Designing a minibinder against a gammaproteobacterial glutaredoxin domain

The surface that the starting binder covers includes a tryptophan and a tyrosine beside the target's cysteine pair, neighboring loops with exposed backbone, and two basic side chains. The target is a glutaredoxin domain-containing protein from Gammaproteobacteria, and the binder is a helical protein of 82 residues. All structures and outcomes here are computed, and none is measured in an assay.

Target sequence: MFRKFLLIVAAGAIFQYWGDIKQFINPPPDFSQDHDGKVILYATAWCGYCAKARKLLDDHNIDYYEYDIEKSVEGHEQYKALGGRGVPVLLIKGQVIKGYSREKMLALIQ

Starting binder: DDREELIREIERFRRRLRRGEDPERIQREIIRFLKRMLRRARDPDVRLFLRVALPMFEEAEENGQLVNFKEFFELLDLFAAQ

Here is the predicted structure of the unmutated complex.
Amino acid sequence: MFRKFLLIVAAGAIFQYWGDIKQFINPPPDFSQDHDGKVILYATAWCGYCAKARKLLDDHNIDYYEYDIEKSVEGHEQYKALGGRGVPVLLIKGQVIKGYSREKMLALIQ
Amino acid sequence: DDREELIREIERFRRRLRRGEDPERIQREIIRFLKRMLRRARDPDVRLFLRVALPMFEEAEENGQLVNFKEFFELLDLFAAQ
């Protein structure tokens, strides 16, 4: 039956390409190259998690470029390309960090 | 009325944010409210709203993120205008 055959082919294709699908979705472009390789922070002005992220970077003397995604068209476009749906989002050493995590951020900046 | 309750309560959250209440606390309160509504609401359009909105908030909370409230309130405004 054609329906059984199509289901078997589809299931096999999904299983075979699972690793390729992950690679195809990622990685996004490394936007940090536009900013001398700096950490990039995608944030808003009134976000408490964003303030924590800024403080952590400042306390460790990390040079970073910040986009306000409500004010910057370029920042908002990059943020969406990285899969951003909340704030903050950080790009650190080519890795996308969605959200404030002291442990994840320290592991990458130290 | 599920529709009226949803709109009224979310507008109440919007006003609390405008007054400067802690956005992360408001986010957690919204999550609790949306979960309660999803358990009780029978209106199909309300249930659709909840199934779109609740994952936005749960993912943000899990990740240590503040949800994009502008996008959330735009979703409510579209729902209310329909």

Mutations are always in the binder. Each design is compared with the parent, meaning the best design up to that point.

Consider Pro23 to Thr, Asn63 to Arg and Leu66 to Arg, which together greatly worsen predicted binding. In the parent, Pro23 rests on target Trp46, Asn63 grazes target Lys98 through Tyr100, and Leu66 makes a backbone hydrogen bond with target Val87. The variant has no reliable pose. Arginine may be too long or too charged for position 66, but any of the three could be responsible.

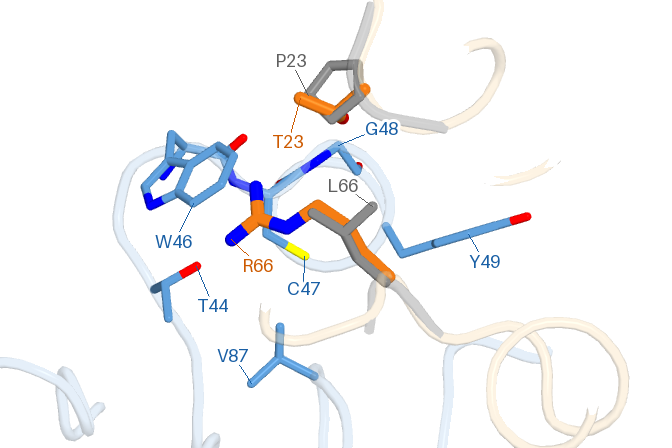
Leu66 to Arg and Pro23 to Thr, overlaid on the parent's pose near target Trp46 and Val87, with old side chains gray, new ones orange and target residues blue. Throughout, dashed lines are the polar contacts of just the one model drawn; the text goes by what most predictions agree on, which may be fewer bonds.

What is modeled next is Gln65 to Met, and it appears to leave binding unaffected. This loop glutamine hydrogen-bonds to the backbone of target Gly86 and Pro88. Methionine gives up those bonds but still lies against target Gly86, Val87, Lys98 and Gly99, suggesting that a slender, flexible shape matters more here than polarity. The parent stays.

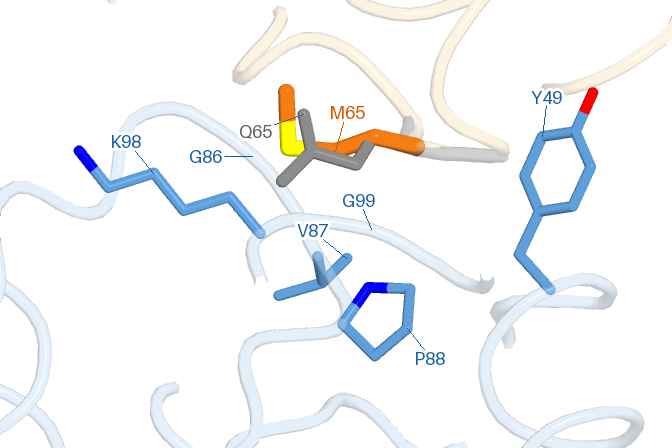
Gln65 to Met among target Gly86, Val87, Pro88, Lys98 and Gly99, with the parent overlaid on the new pose.

If Glu24 to Arg, Glu61 to Ser and Leu66 to Phe were made, predicted binding would be severely compromised. Glu24, on the second helix, bonds to the backbone of target Gly48 and Tyr49, while Glu61 just reaches that tyrosine. No dependable pose remains. Charge reversal at 24 and a bulky ring at 66 are both plausible causes.

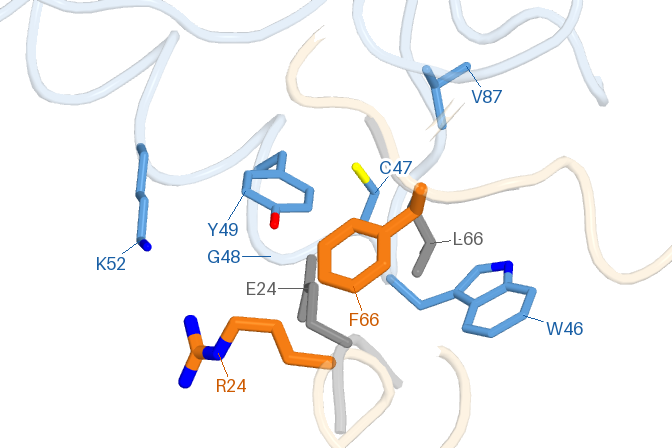
Leu66 to Phe and Glu24 to Arg on the parent's pose, near target Trp46, Gly48, Tyr49 and Val87.

Modeling places Glu61 to His with Asn63 to Gly below the parent, again with an uncertain pose. Both original residues sit late in the third helix and hardly meet the target, so their contacts do not explain the loss. Glycine may loosen the end of the helix.

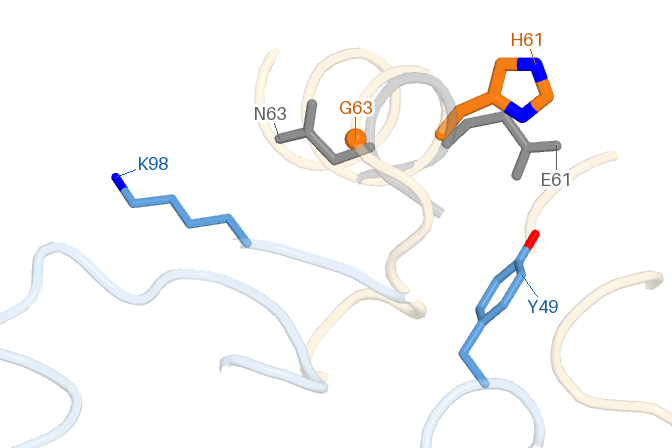
Asn63 to Gly and Glu61 to His on the parent's pose, near target Tyr49 and Lys98.

The variant with Val52 to Glu, Gln65 to Met and Leu66 to Val is predicted to bind about as well as the parent, and is set aside. Position 52 has no lasting target contact either way, and Met65 packs as it does alone. Val66 keeps the backbone bond to target Val87 and adds contact with target Trp46, so a smaller nonpolar residue seems acceptable there.

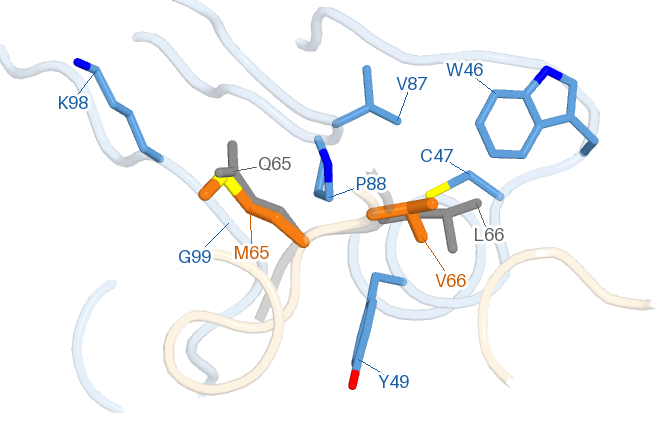
Gln65 to Met and Leu66 to Val beside target Trp46, Val87 and Lys98.

With Gly64 to Met and Asn68 to Pro, predicted binding outperforms the parent's, and both mutations are carried forward. Met64 retains the glycine's backbone bond to target Tyr100 and adds a greasy side chain against target Tyr49 and Tyr100. Pro68 settles on target Gly86, which the asparagine only brushes. Covering the aromatic rings and stiffening the loop could each contribute.

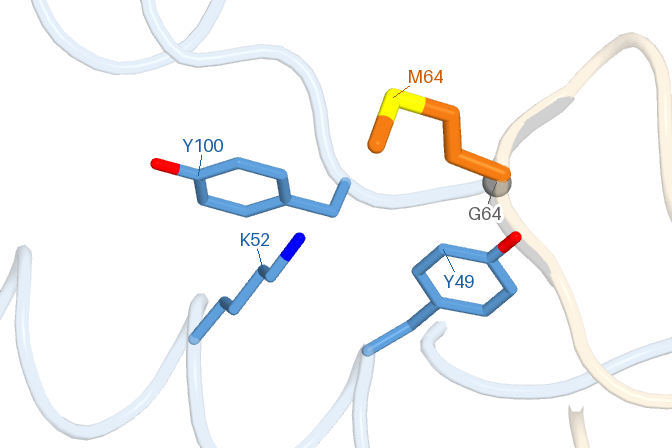
Gly64 to Met near target Tyr49 and Tyr100, with the parent overlaid on the new pose.

Consider Leu75 to Ile, which tends to leave predicted binding alone. Neither isomer at this fourth-helix position touches the target consistently. Contacts appear elsewhere, including binder Pro68 with target Ile69 and binder Glu71 with target His76, but bring no clear benefit. The parent is unchanged.

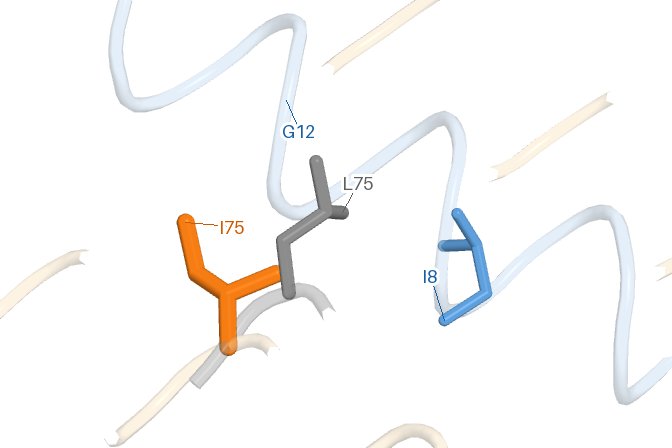
Leu75 to Ile, with target Ile8 and Gly12.

Modeled together, Glu29 to Arg and Glu71 to Asp appear to make little difference to binding, and are not kept. Position 29 stays clear of the interface. At 71, on the fourth helix, the shorter aspartate loses the salt bridge to target Lys80, which hints that this bridge is dispensable.

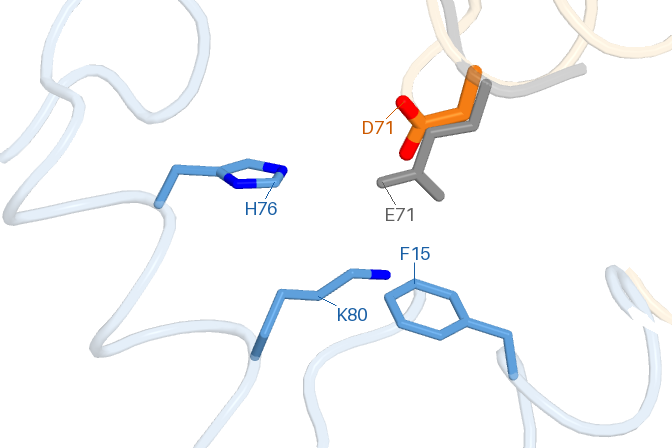
Glu71 to Asp near target His76 and Lys80.

If Gln27 to His and Leu66 to Ala were made, binding would probably improve, and this design becomes the parent. His27 gives the second helix a new contact with target Trp46. Ala66 also meets that tryptophan, while keeping the leucine's contact with target Cys47 and its backbone bond to target Val87. Elsewhere, binder Glu61 gains a hydrogen bond to target Tyr49, and binder Glu24 loses its backbone bonds. The smaller residue may let the tryptophan nestle closer, though neither mutation is tested alone.

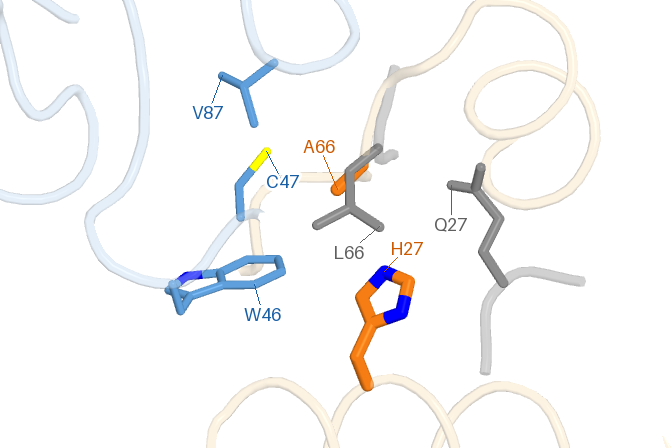
Leu66 to Ala and Gln27 to His around target Trp46, Cys47 and Val87.

The prediction for Glu61 to Ile with Gln65 to His falls far below the parent, with no trustworthy pose. Isoleucine cannot make the glutamate's hydrogen bond to target Tyr49, and a rigid histidine ring may fit poorly where glutamine runs along target Gly86 and Val87. The two effects cannot be separated.

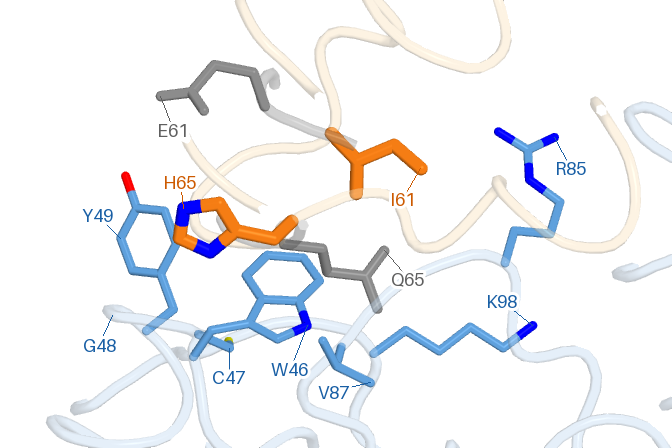
Gln65 to His and Glu61 to Ile near target Tyr49, Val87 and Lys98.

The Glu71 to Asp variant is predicted to be better able to bind, and it becomes the parent. Aspartate keeps the hydrogen bond to target His76 and trades the salt bridge with target Lys80 for a hydrogen bond to target Tyr79. The same mutation brings no gain alongside Arg29 in the earlier parent, so its value seems to depend on the surrounding sequence or pose.

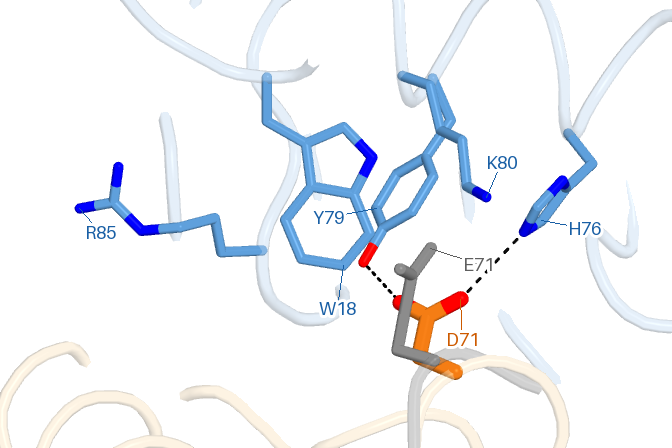
Glu71 to Asp beside target His76, Tyr79 and Lys80.

With Lys70 to Ile, modeled binding surpasses the parent's, and the mutation is kept. The lysine, at the start of the fourth helix, leans on target His76. Isoleucine touches both that histidine and target Glu70. The lysine forms no salt bridge with this glutamate, so compact nonpolar packing is probably the better use of the position.

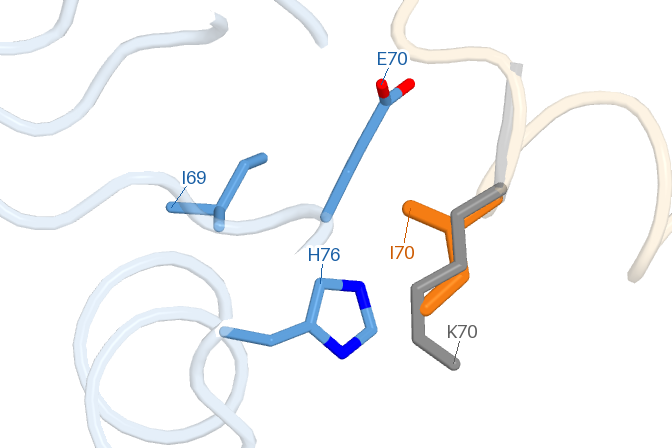
Lys70 to Ile near target Ile69, Glu70 and His76.

Consider Pro44 to Glu, Asp45 to Glu and Leu76 to Phe, which together improve predicted binding and are all carried forward. None of the old residues holds a steady target contact, and of the new ones only Glu45 does, lying against target Lys4. Binder Leu48 now meets target Ile8, and binder Met56 and Asp71 meet target Phe15. The gain may come from better seating against the target's N-terminal helix, but no single mutation can be credited.

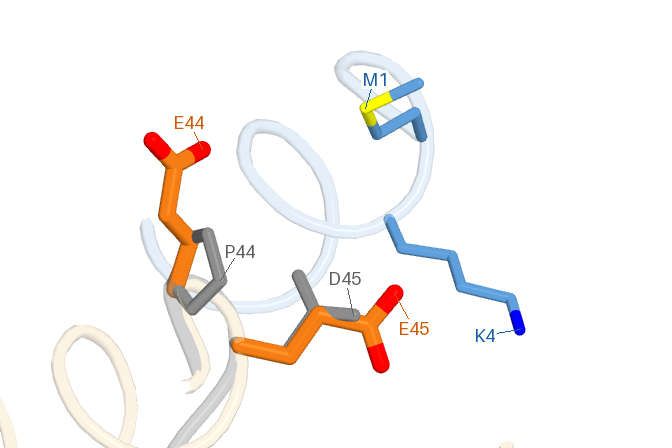
Asp45 to Glu and Pro44 to Glu near target Met1 and Lys4, with the parent overlaid on the new pose.

Glu24 to Trp with Glu59 to Gln appears, in the model, to impair binding. The tryptophan extends the contact at 24 from target Trp46 along to Tyr49. However, neutral Gln59 loses the third helix's salt bridge with target Arg85, and binder Glu74 and Leu78 slip off target Phe15 and Ala11. The added packing apparently fails to offset these losses.

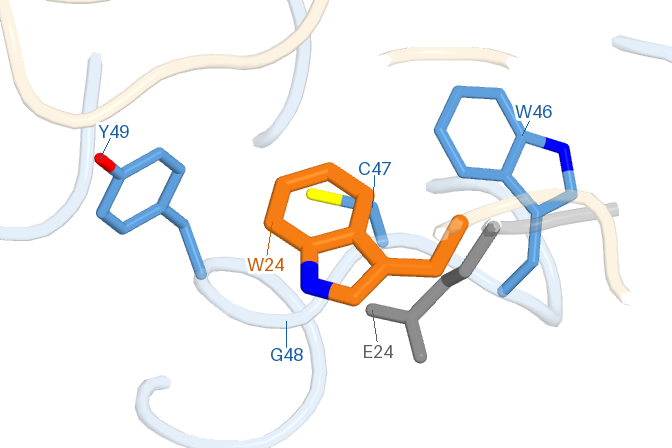
Glu24 to Trp beside target Trp46, Cys47, Gly48 and Tyr49.

If Gln65 to His and Ile70 to Leu were made, binding would be expected to suffer badly. No reliable pose shows what becomes of the glutamine's bonds to the target backbone or the isoleucine's packing on target Glu70 and His76. Both designs with His65 fare this way, making it the likelier cause, although each has a second mutation.

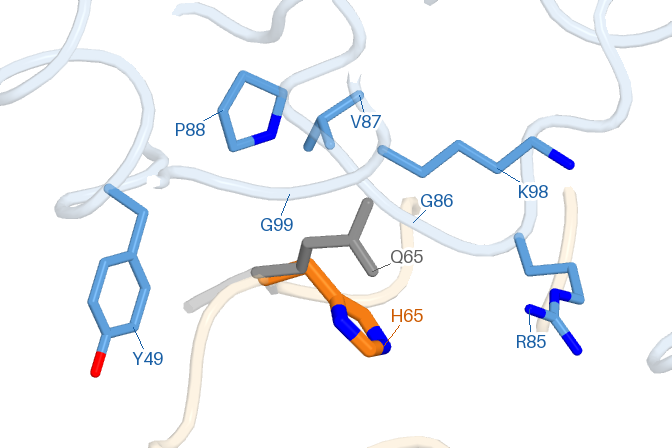
Gln65 to His near target Gly86, Val87, Pro88 and Lys98.

Modeling puts Ala66 to Val about level with the parent, which stays. Valine preserves the alanine's contacts and also reaches target Tyr49, but binder Met56, Pro68 and Leu78 each lose a contact. The site seems to accept either small side chain.

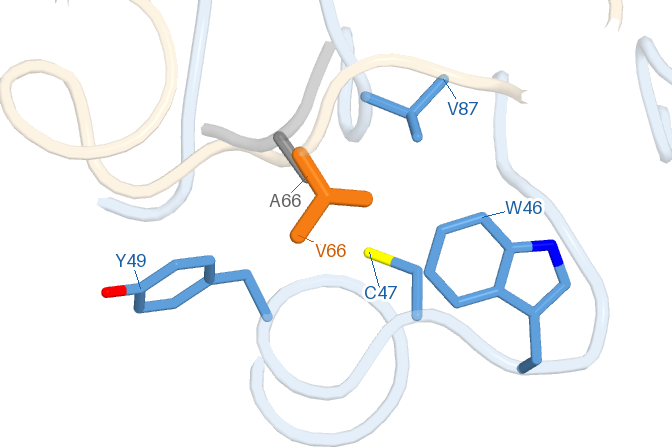
Ala66 to Val among target Trp46, Cys47, Tyr49 and Val87.

The best design overall is the one that adds Glu44, Glu45 and Phe76 to the earlier His27, Met64, Ala66, Pro68, Ile70 and Asp71. It is predicted to bind far better than the starting binder, with a confidently modeled interface.

Final binder: DDREELIREIERFRRRLRRGEDPERIHREIIRFLKRMLRRARDEEVRLFLRVALPMFEEAEENMQAVPFIDFFELFDLFAAQ

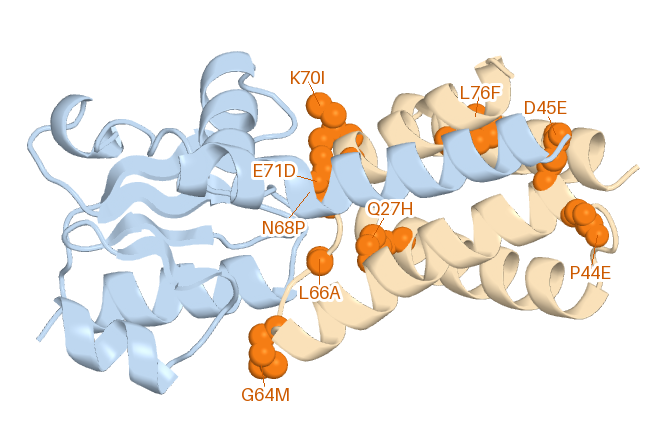
The final complex, with the target pale blue, the binder pale orange and side chains that differ from the start as orange spheres.

The predictions favor a binder loop that pairs its backbone with target Tyr100 and Val87. That loop does well with methionine at 64 against the two target tyrosines, a slender glutamine or methionine at 65, a small nonpolar residue at 66 and proline at 68. Binder Pro23, Glu24, His27 and Phe69 surround target Trp46, while isoleucine suits position 70.

Acidic binder residues serve at 59 opposite target Arg85, at 61 beside target Tyr49, and at 71 near target His76 and Tyr79. Nonpolar Leu48, Met56, Leu78 and Phe79 in the binder cover the target's N-terminal helix. The predictions argue against histidine at 65, arginine or phenylalanine at 66, and replacing the glutamates at 24, 59 or 61, although all these cautions come from designs with several mutations.